Target, a DUF6916 domain-containing protein: MELLTLEHFAGSVNDTFAASLNEGEVPFVLVEARPLQDTRNAQRAPFSLLFRNGSAFLFPQQTYQMRHARLGEIGVFLVPVARERDGFLYQAVFN

Starting binder, a 68-residue minibinder: MSEEDEKAFKQQVRYAIKYFGPEKARELLQEMAEKLKDNIDENAEYLTEEELDFSKWYLEQLEKYLAQ

Modelled complex:
Amino acid sequence: MELLTLEHFAGSVNDTFAASLNEGEVPFVLVEARPLQDTRNAQRAPFSLLFRNGSAFLFPQQTYQMRHARLGEIGVFLVPVARERDGFLYQAVFN
Amino acid sequence: MSEEDEKAFKQQVRYAIKYFGPEKARELLQEMAEKLKDNIDENAEYLTEEELDFSKWYLEQLEKYLAQ
Repeated sequence: MELLTLEHFAGSVNDTFAASLNEGEVPFVLVEARPLQDTRNAQRAPFSLLFRNGSAFLFPQQTYQMRHARLGEIGVFLVPVARERDGFLYQAVFN
Repeated sequence: MSEEDEKAFKQQVRYAIKYFGPEKARELLQEMAEKLKDNIDENAEYLTEEELDFSKWYLEQLEKYLAQ
């Protein structure tokens, strides 16, 4: 599997990533992809992704296996970071 | 955080118990709490103040549940 970078995600803002769960697929919409300040000697420049899901269910912090039409199957570790009027925001940090 | 947020957390716990049973659900929640604490410690600078407050609230919910 190749090392994912910000450039892999930059063109996919507003795209839906489908996470596979026991009860079916859950849509997470990528709403932001941004670089982070590099304060470490990392293999890749660090970045974050912000995902939105509109369910009142708070999806747990975990690695989700996601499917995207262009990027294929990827594992993304999400942490819920905010409540919205309808649903929650979830952050992934790649560092 | 609101009572609606607390209800959402409780639903997350009930879901975990439903699919994994109470003992495995507790183990998963313990791991989740430890990873969330590490994420807060390591990545606080990458969160807005509001997002950090939410993350700390979520950790408090996990810790409160696990103390029972």

The site combines a largely hydrophobic strand surface (target Phe77, Val79, Pro80, Val81, Ala82, Phe88 and Val93) with a loop running from target Ala56 to Gln61. Target Glu23, Arg34 and Arg83 supply charges. The binder meets it with three helices. None of these binders has been made or assayed, and every structure and outcome is computed. Each round edits the baseline, the best binder so far.

Round 1. Binder Phe9 has no steady target contact. Binder Tyr58, in helix 3, rests against target Leu58 and Pro80 and hydrogen-bonds to the backbone of target Gln61. Do Phe9→Leu and Tyr58→Phe disrupt association?

Prediction: Yes, severely, and the binder cannot be placed reliably. Phenylalanine lacks the hydroxyl for that hydrogen bond, a plausible cause, though Phe9→Leu may contribute.

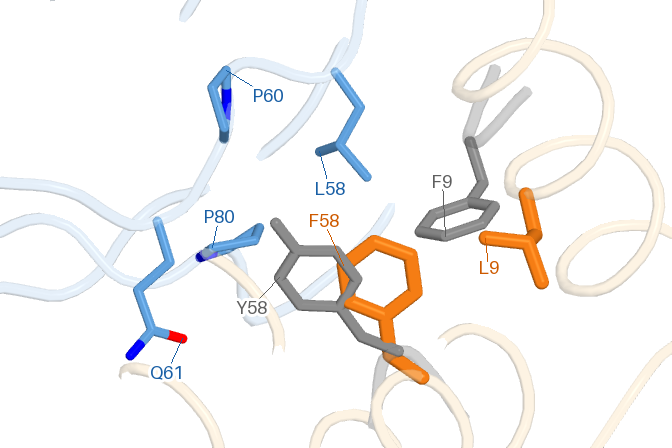
Tyr58→Phe and Phe9→Leu, with old side chains gray, new ones orange, and target Leu58, Pro60, Gln61 and Pro80 blue. Here and below, any dashes link polar atoms that lie close in one sampled model; only those that persist from model to model count as bonds in the text.

Round 2. Binder Tyr58 again starts out against target Leu58, Gln61 and Pro80. Does Tyr58→Leu alone bring about stronger binding than the baseline's?

Prediction: No, binding weakens greatly, with no dependable pose. This isolates the tyrosine's importance: leucine is hydrophobic, but probably cannot replace both ring and hydroxyl.

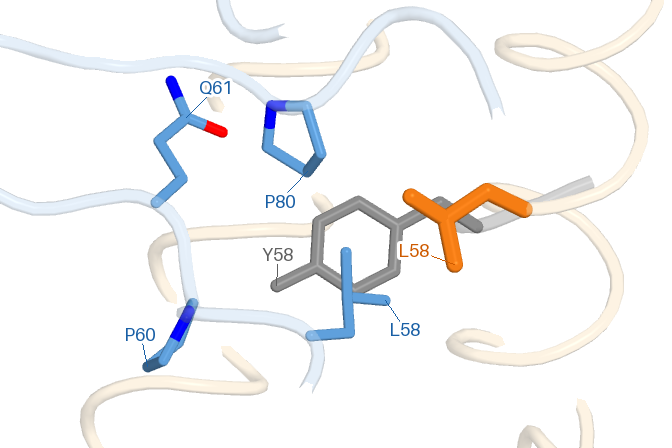
Tyr58→Leu beside target Leu58, Pro60, Gln61 and Pro80.

Round 3. Binder Glu42 grazes target Arg40, and binder Ser55 grazes target Pro80 and Val81. Glu42→Tyr with Ser55→Leu: keep or toss?

Prediction: Toss; binding worsens sharply and the pose becomes uncertain. Both replacements are larger, so either might crowd the interface.

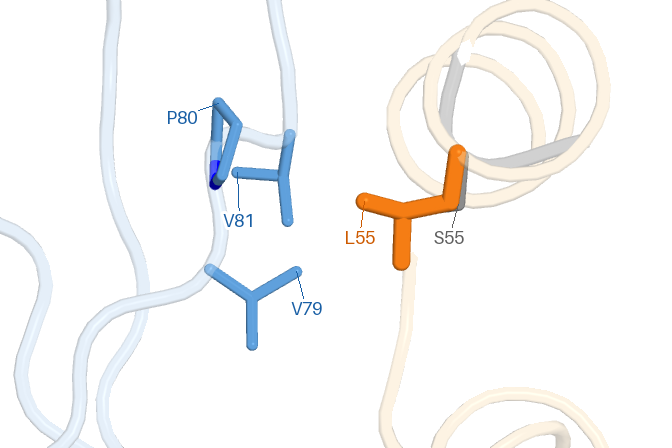
Ser55→Leu near target Val79, Pro80 and Val81, with the variant laid onto the earlier pose.

Round 4. Binder Tyr19, in helix 1, lies against target Asn22 and Glu23, hydrogen-bonding to the latter. Determine whether binding rises after Tyr19→Gln.

Prediction: Yes, it rises, and this becomes the baseline. Gln19 keeps the bond to target Glu23, and binder Tyr15 gains one to the same residue. A slimmer polar side chain may give Tyr15 better access to the carboxylate.

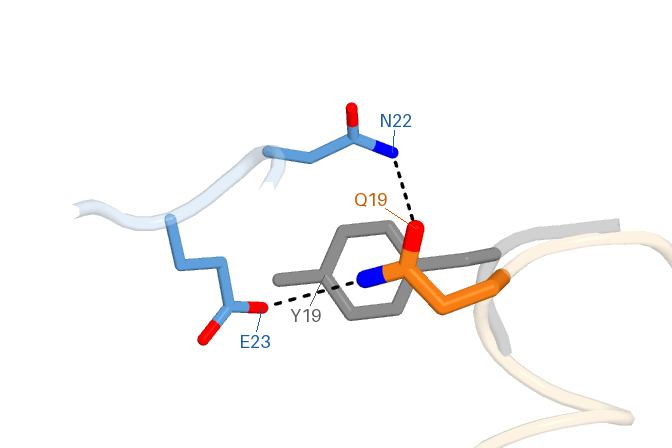
Tyr19→Gln beside target Asn22 and Glu23.

Round 5. Binder Phe9 now brushes target Leu58. Binder Tyr46, in helix 2, contacts target Leu36 and Val93, hydrogen-bonds to target Gln37's backbone, and bonds through its own backbone to target Arg34 and Gln91. What would you expect from Phe9→Ser with Tyr46→Gln?

Prediction: Expect much weaker binding, with no trustworthy pose. Two aromatic rings disappear together, which could cost target contact, support for the binder's fold, or both.

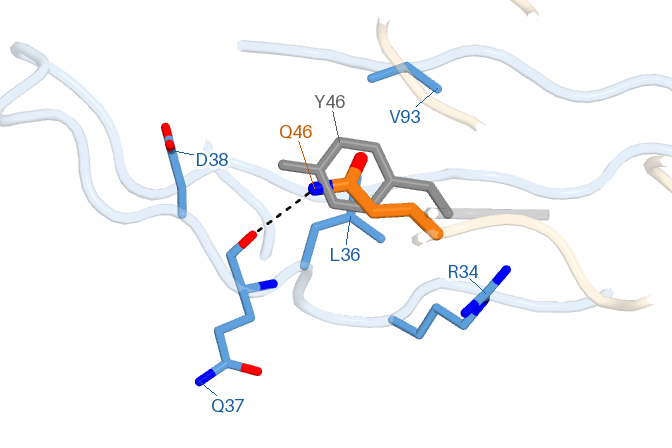
Tyr46→Gln among target Arg34, Leu36, Gln37 and Val93.

Round 6. Binder Glu4 leans on target Arg83, while binder Lys35 skims target Gln61 and Phe77. Is the variant with Glu4→Gly and Lys35→Met worse than the baseline?

Prediction: Yes, far worse, and its placement is unresolved. Glycine may loosen helix 1 and removes a negative charge near the arginine, but the methionine's effect cannot be separated.

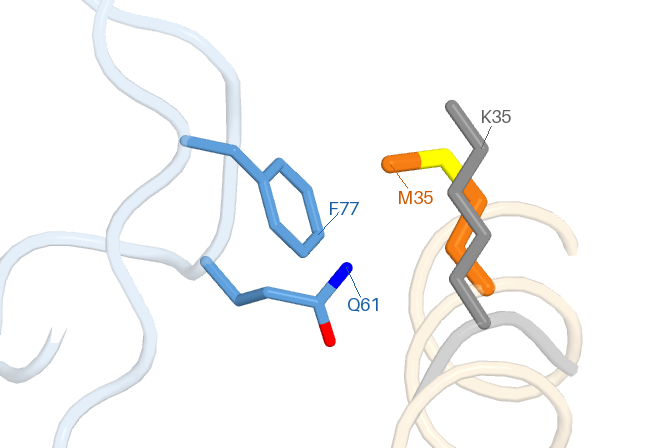
Lys35→Met beside target Gln61 and Phe77.

Round 7. In helix 2, binder Leu36 presses against target Gln61, and binder Asn39 just reaches target Val79. Do Leu36→Ser and Asn39→Phe disrupt association?

Prediction: No, association is promoted, and both edits join the baseline. Phe39 covers target Val79 and Val93, while Ser36 only brushes target Gln61. Binder Tyr58 now nestles against that glutamine, though binder Tyr46 loses its backbone bond to target Gln91. Burying the valines under a ring is an attractive explanation, but the serine may also help by making room.

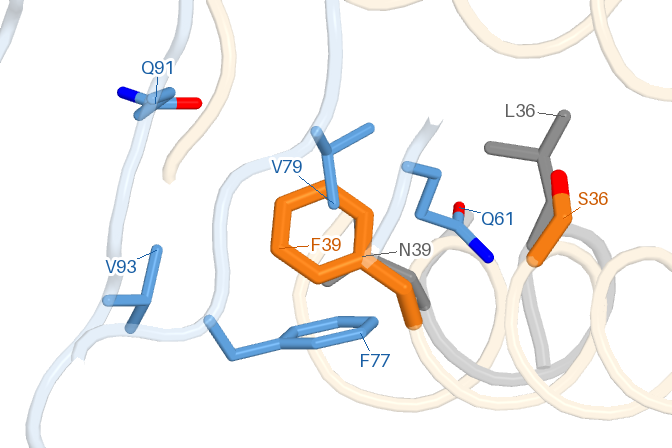
Asn39→Phe and Leu36→Ser with target Gln61, Phe77, Val79, Gln91 and Val93.

Round 8. Binder Glu42 hydrogen-bonds through its backbone to target Arg40, and Leu47, in a binder loop, grazes target Gln91. Do Glu42→Gln and Leu47→Val bring about stronger binding?

Prediction: No, binding weakens greatly. Gln42 retains only a slight touch on target Arg40, and Val47 brushes target Arg34 and Gln91. The lost bond and charge may matter, or valine may reshape the loop.

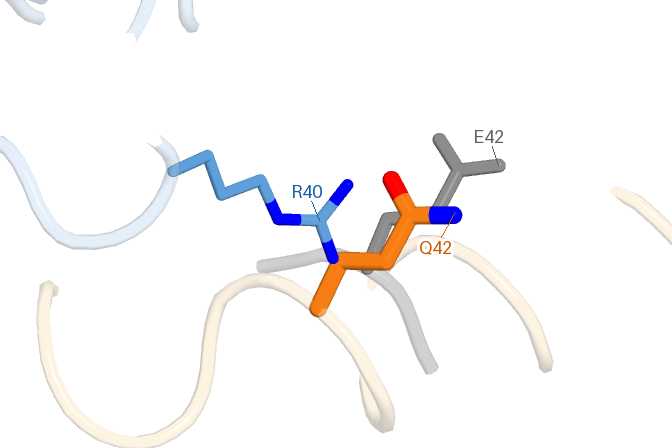
Glu42→Gln beside target Arg40.

Round 9. Binder Lys35, in helix 2, lies against target Phe77. Lys35→Pro: keep or toss?

Prediction: Toss; binding worsens. Pro35 makes only glancing contact with target Gln61 and Phe77. Proline lacks lysine's long hydrocarbon stem for covering a ring, and it probably strains the helix.

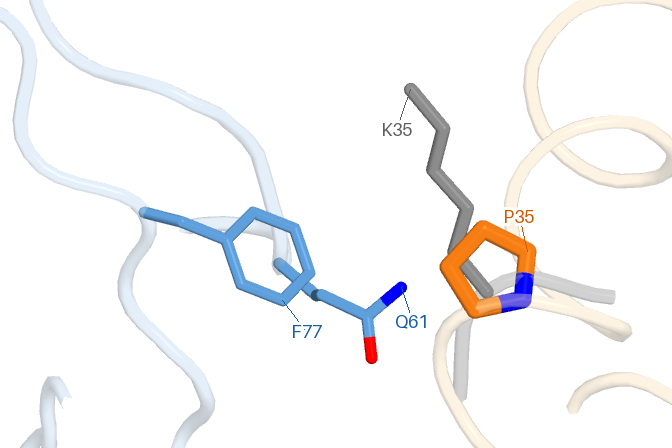
Lys35→Pro beside target Gln61 and Phe77.

Round 10. Binder Phe20, in helix 1, has no lasting contact with the target. Determine whether binding rises after Phe20→Ser.

Prediction: No, it stays about flat, and the baseline stands. Ser20 makes no lasting contact either, which probably explains the tolerance.

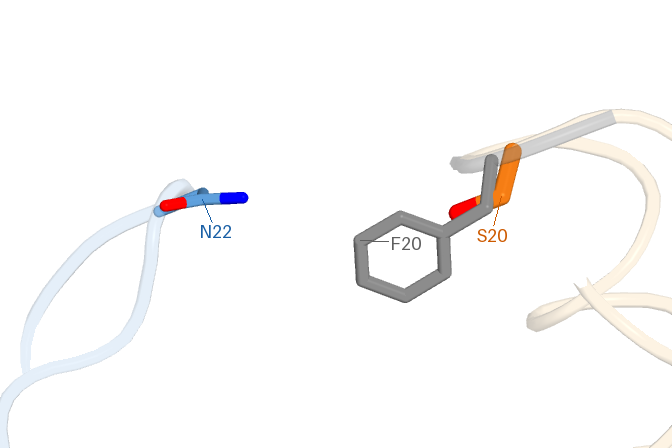
Phe20→Ser near target Asn22.

Round 11. Binder Leu47 and Glu50 lightly touch target Gln91 and Val81, respectively. What would you expect from Leu47→Lys with Glu50→Arg?

Prediction: Expect much weaker binding. Lys47 hydrogen-bonds to target Gln91, but Arg50 finds no steady partner. Binder Phe39 slides from target Val93 to Val81, and binder Asn43 loses target Val93 and Asn95. That rearrangement seems to outweigh the new bond, and positive charge may be unwelcome near the target's arginines.

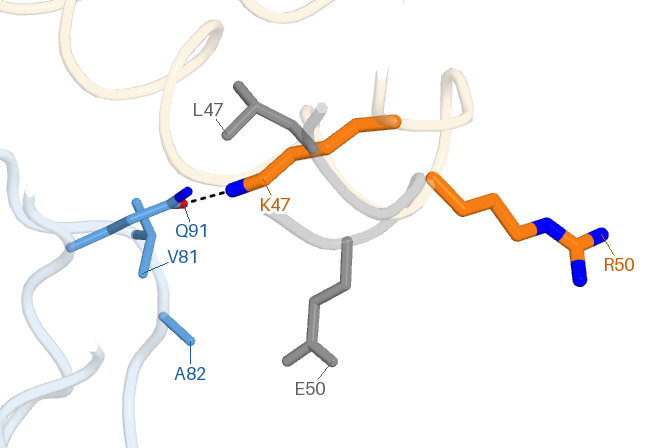
Leu47→Lys and Glu50→Arg near target Val81, Ala82 and Gln91.

Round 12. Binder Asp5 forms a salt bridge with target Arg83. Binder Tyr58 fits against target Leu58, Gln61 and Pro80, bonding to Gln61's backbone. Is the variant with Asp5→Gln and Tyr58→Arg worse than the baseline?

Prediction: Yes, far worse, with no credible pose. Glutamine cannot form the salt bridge, and arginine puts a flexible, charged chain where a ring sat. Either could be responsible.

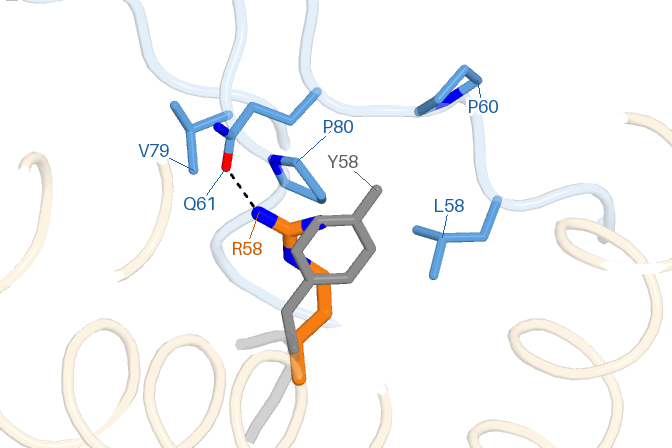
Tyr58→Arg among target Leu58, Pro60, Gln61, Val79 and Pro80.

Round 13. Binder Tyr15 lies against target Phe57 and Glu23 and hydrogen-bonds to the glutamate; binder Leu47 skims target Gln91. Do Tyr15→His and Leu47→Glu disrupt association?

Prediction: Yes, severely. His15 keeps the hydrogen bond and the Phe57 contact, and Glu47 gains a salt bridge to target Arg34 and a bond to target Gln91. Yet binder Phe39 and Asn43 leave target Val93, as in round 11. Since opposite charges at position 47 accompany the same shift, losing the leucine may matter more than the charge introduced.

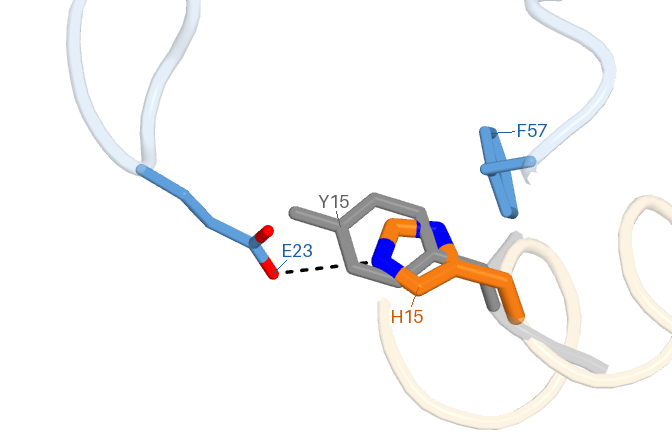
Tyr15→His beside target Glu23 and Phe57.

Round 14. Binder Gln19 now only brushes target Asn22, and binder Glu51, in helix 3, rests on target Val81. Do Gln19→Leu and Glu51→Phe bring about stronger binding?

Prediction: No, binding weakens greatly, and the binder docks differently. Leu19 grazes target Glu23, while Phe51 spreads over target Pro80 through Arg83 and Phe88. The ring may be taking over the patch that binder Phe54 covers in the baseline.

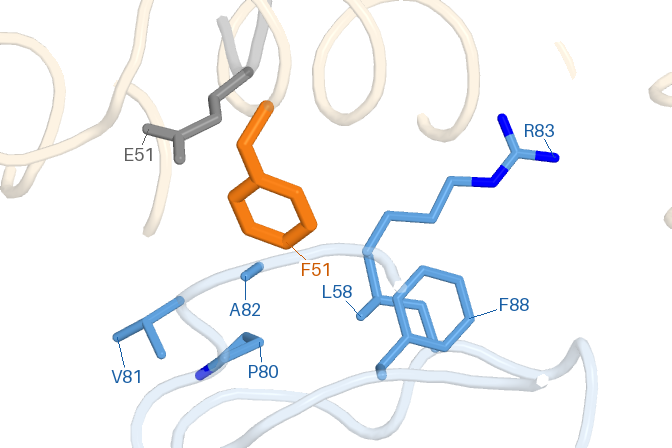
Glu51→Phe with target Pro80 through Arg83 and Phe88, the old binder laid onto the new pose.

Round 15. Binder Tyr46 contacts target Leu36 and hydrogen-bonds with target Arg34 and Gln37; binder Glu50 grazes target Val81. Tyr46→Phe with Glu50→Tyr: keep or toss?

Prediction: Either. Binding is about the same, so the baseline stays. Phe46 holds on to target Arg34 and Leu36 but loses Gln37, and binder Asn43 loses its bond to target Asn95. Tyr50 meets target Ala82 and bonds to target Arg83's backbone. Gains and losses may cancel.

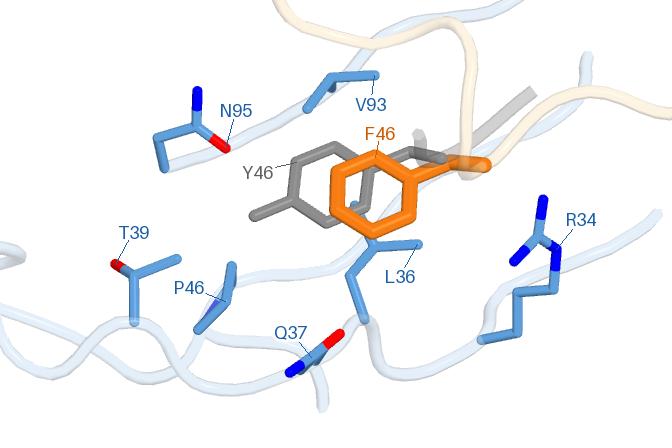
Tyr46→Phe among target Arg34, Leu36, Gln37 and Val93.

Round 16. Binder Ser36 lightly touches target Gln61, and binder Phe39 covers target Val79 and Val93. Determine whether binding rises after Ser36→Ala with Phe39→Leu.

Prediction: No, it falls steeply, and no pose is convincing. Leucine may cover the valines less well, but earlier baselines dock with asparagine here, so the contacts do not fully explain the drop.

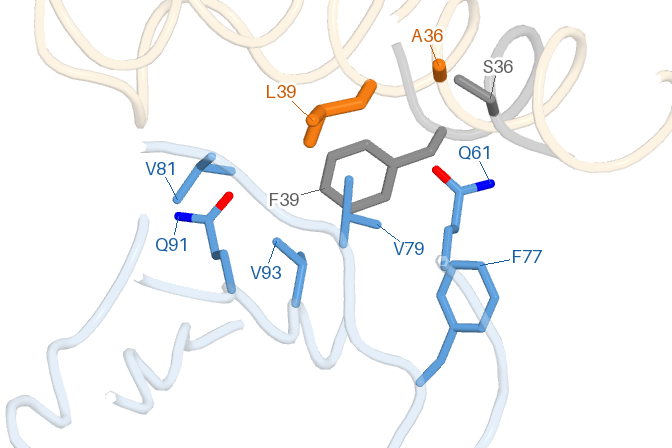
Phe39→Leu and Ser36→Ala with target Gln61, Val79, Val81 and Val93.

Round 17. Binder Gln12 hydrogen-bonds to target Leu58's backbone and lies against target Pro60. Binder Asn43 contacts target Val93 and bonds to target Asn95. What would you expect from Gln12→His with Asn43→Asp?

Prediction: Expect much weaker binding, without a reliable pose. Histidine may miss the backbone bond, and aspartate brings a charge against a hydrophobic valine. Neither is tested alone.

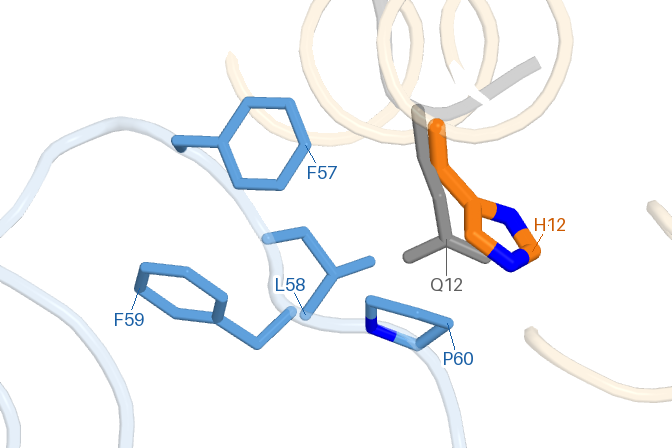
Gln12→His beside target Phe57, Leu58, Phe59 and Pro60.

Round 18. Binder Glu51 rests on target Val81, and binder Ser55 skims target Val79, Pro80 and Val81. Is the variant with Glu51→Gln and Ser55→Val worse than the baseline?

Prediction: No, it is better, and becomes the baseline. Gln51 keeps the Val81 contact without a charge, and Val55 settles against target Val79 and Val81. Both changes plausibly suit this nonpolar strand. Valine may fit where the longer leucine of round 3 does not, though both come with a second edit.

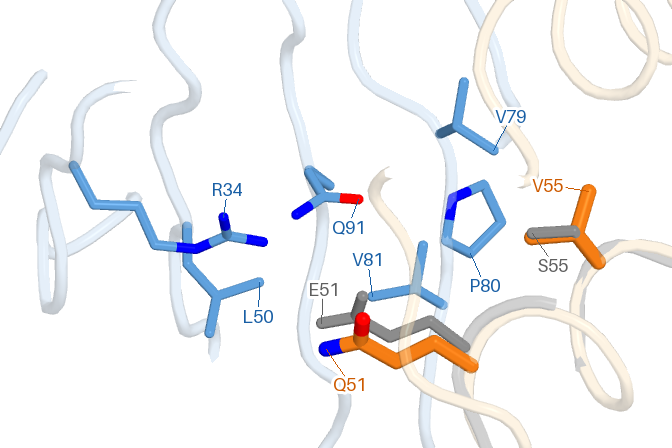
Glu51→Gln and Ser55→Val with target Val79, Pro80, Val81 and Gln91.

Round 19. Binder Glu4, in helix 1, leans on target Arg83. Does Glu4→Asp disrupt association?

Prediction: No, association is essentially unaffected, and Glu4 stays. Asp4 hydrogen-bonds to the arginine through its backbone and preserves the negative charge, so the exchange is probably an even one.

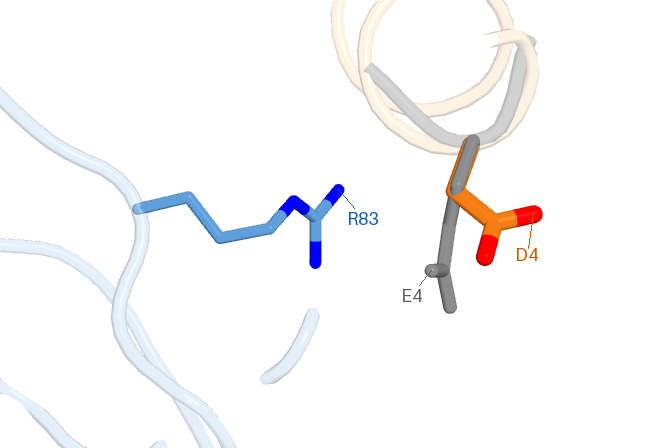
Glu4→Asp beside target Arg83.

The best binder carries Tyr19→Gln, Leu36→Ser, Asn39→Phe, Glu51→Gln and Ser55→Val. It is predicted to bind far better than the starting binder, and its interface is modelled with confidence.

Final binder: MSEEDEKAFKQQVRYAIKQFGPEKARELLQEMAEKSKDFIDENAEYLTEEQLDFVKWYLEQLEKYLAQ

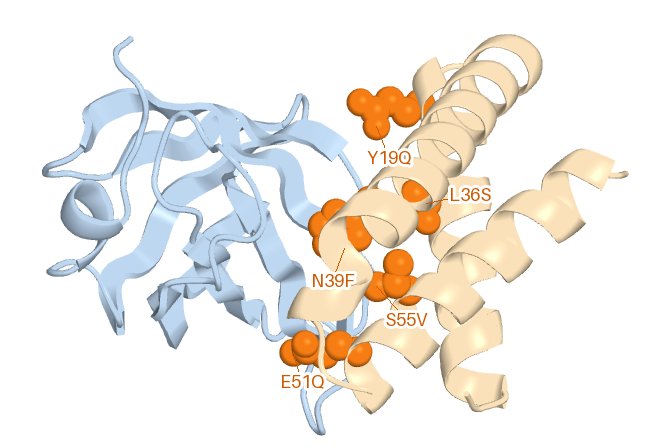
The final complex, target pale blue and binder pale orange, with side chains that differ from the start as orange spheres.

The predictions favor close-fitting hydrophobic cover on the target's strands: binder Phe39 over target Val79 and Val93, compact binder Val55 and neutral Gln51 against target Val81, and binder Phe54 across target Pro80 through Ala82 and Phe88. At the target's loop, they favor tyrosine at binder position 58, where every variant that replaces it fares far worse. Binder Gln12 and Met32 add hydrogen bonds to that loop, with a small serine at 36 nearby.

Around the rim, the favored binder has an acidic residue at 5 for target Arg83, Tyr15 and a slim polar Gln19 near target Glu23, a long side chain at 35 for target Phe77, neutral Asn43 against target Val93, and an aromatic ring at 46 against target Leu36. Much of this rests on modelled contacts and paired edits, so individual contributions remain uncertain.

The predictions argue against proline at binder position 35 and, more tentatively, against replacing Leu47 or adding bulk at 51 and 55. New hydrogen bonds and salt bridges do not appear to pay when the binder gives up its hold on target Val93 to make them.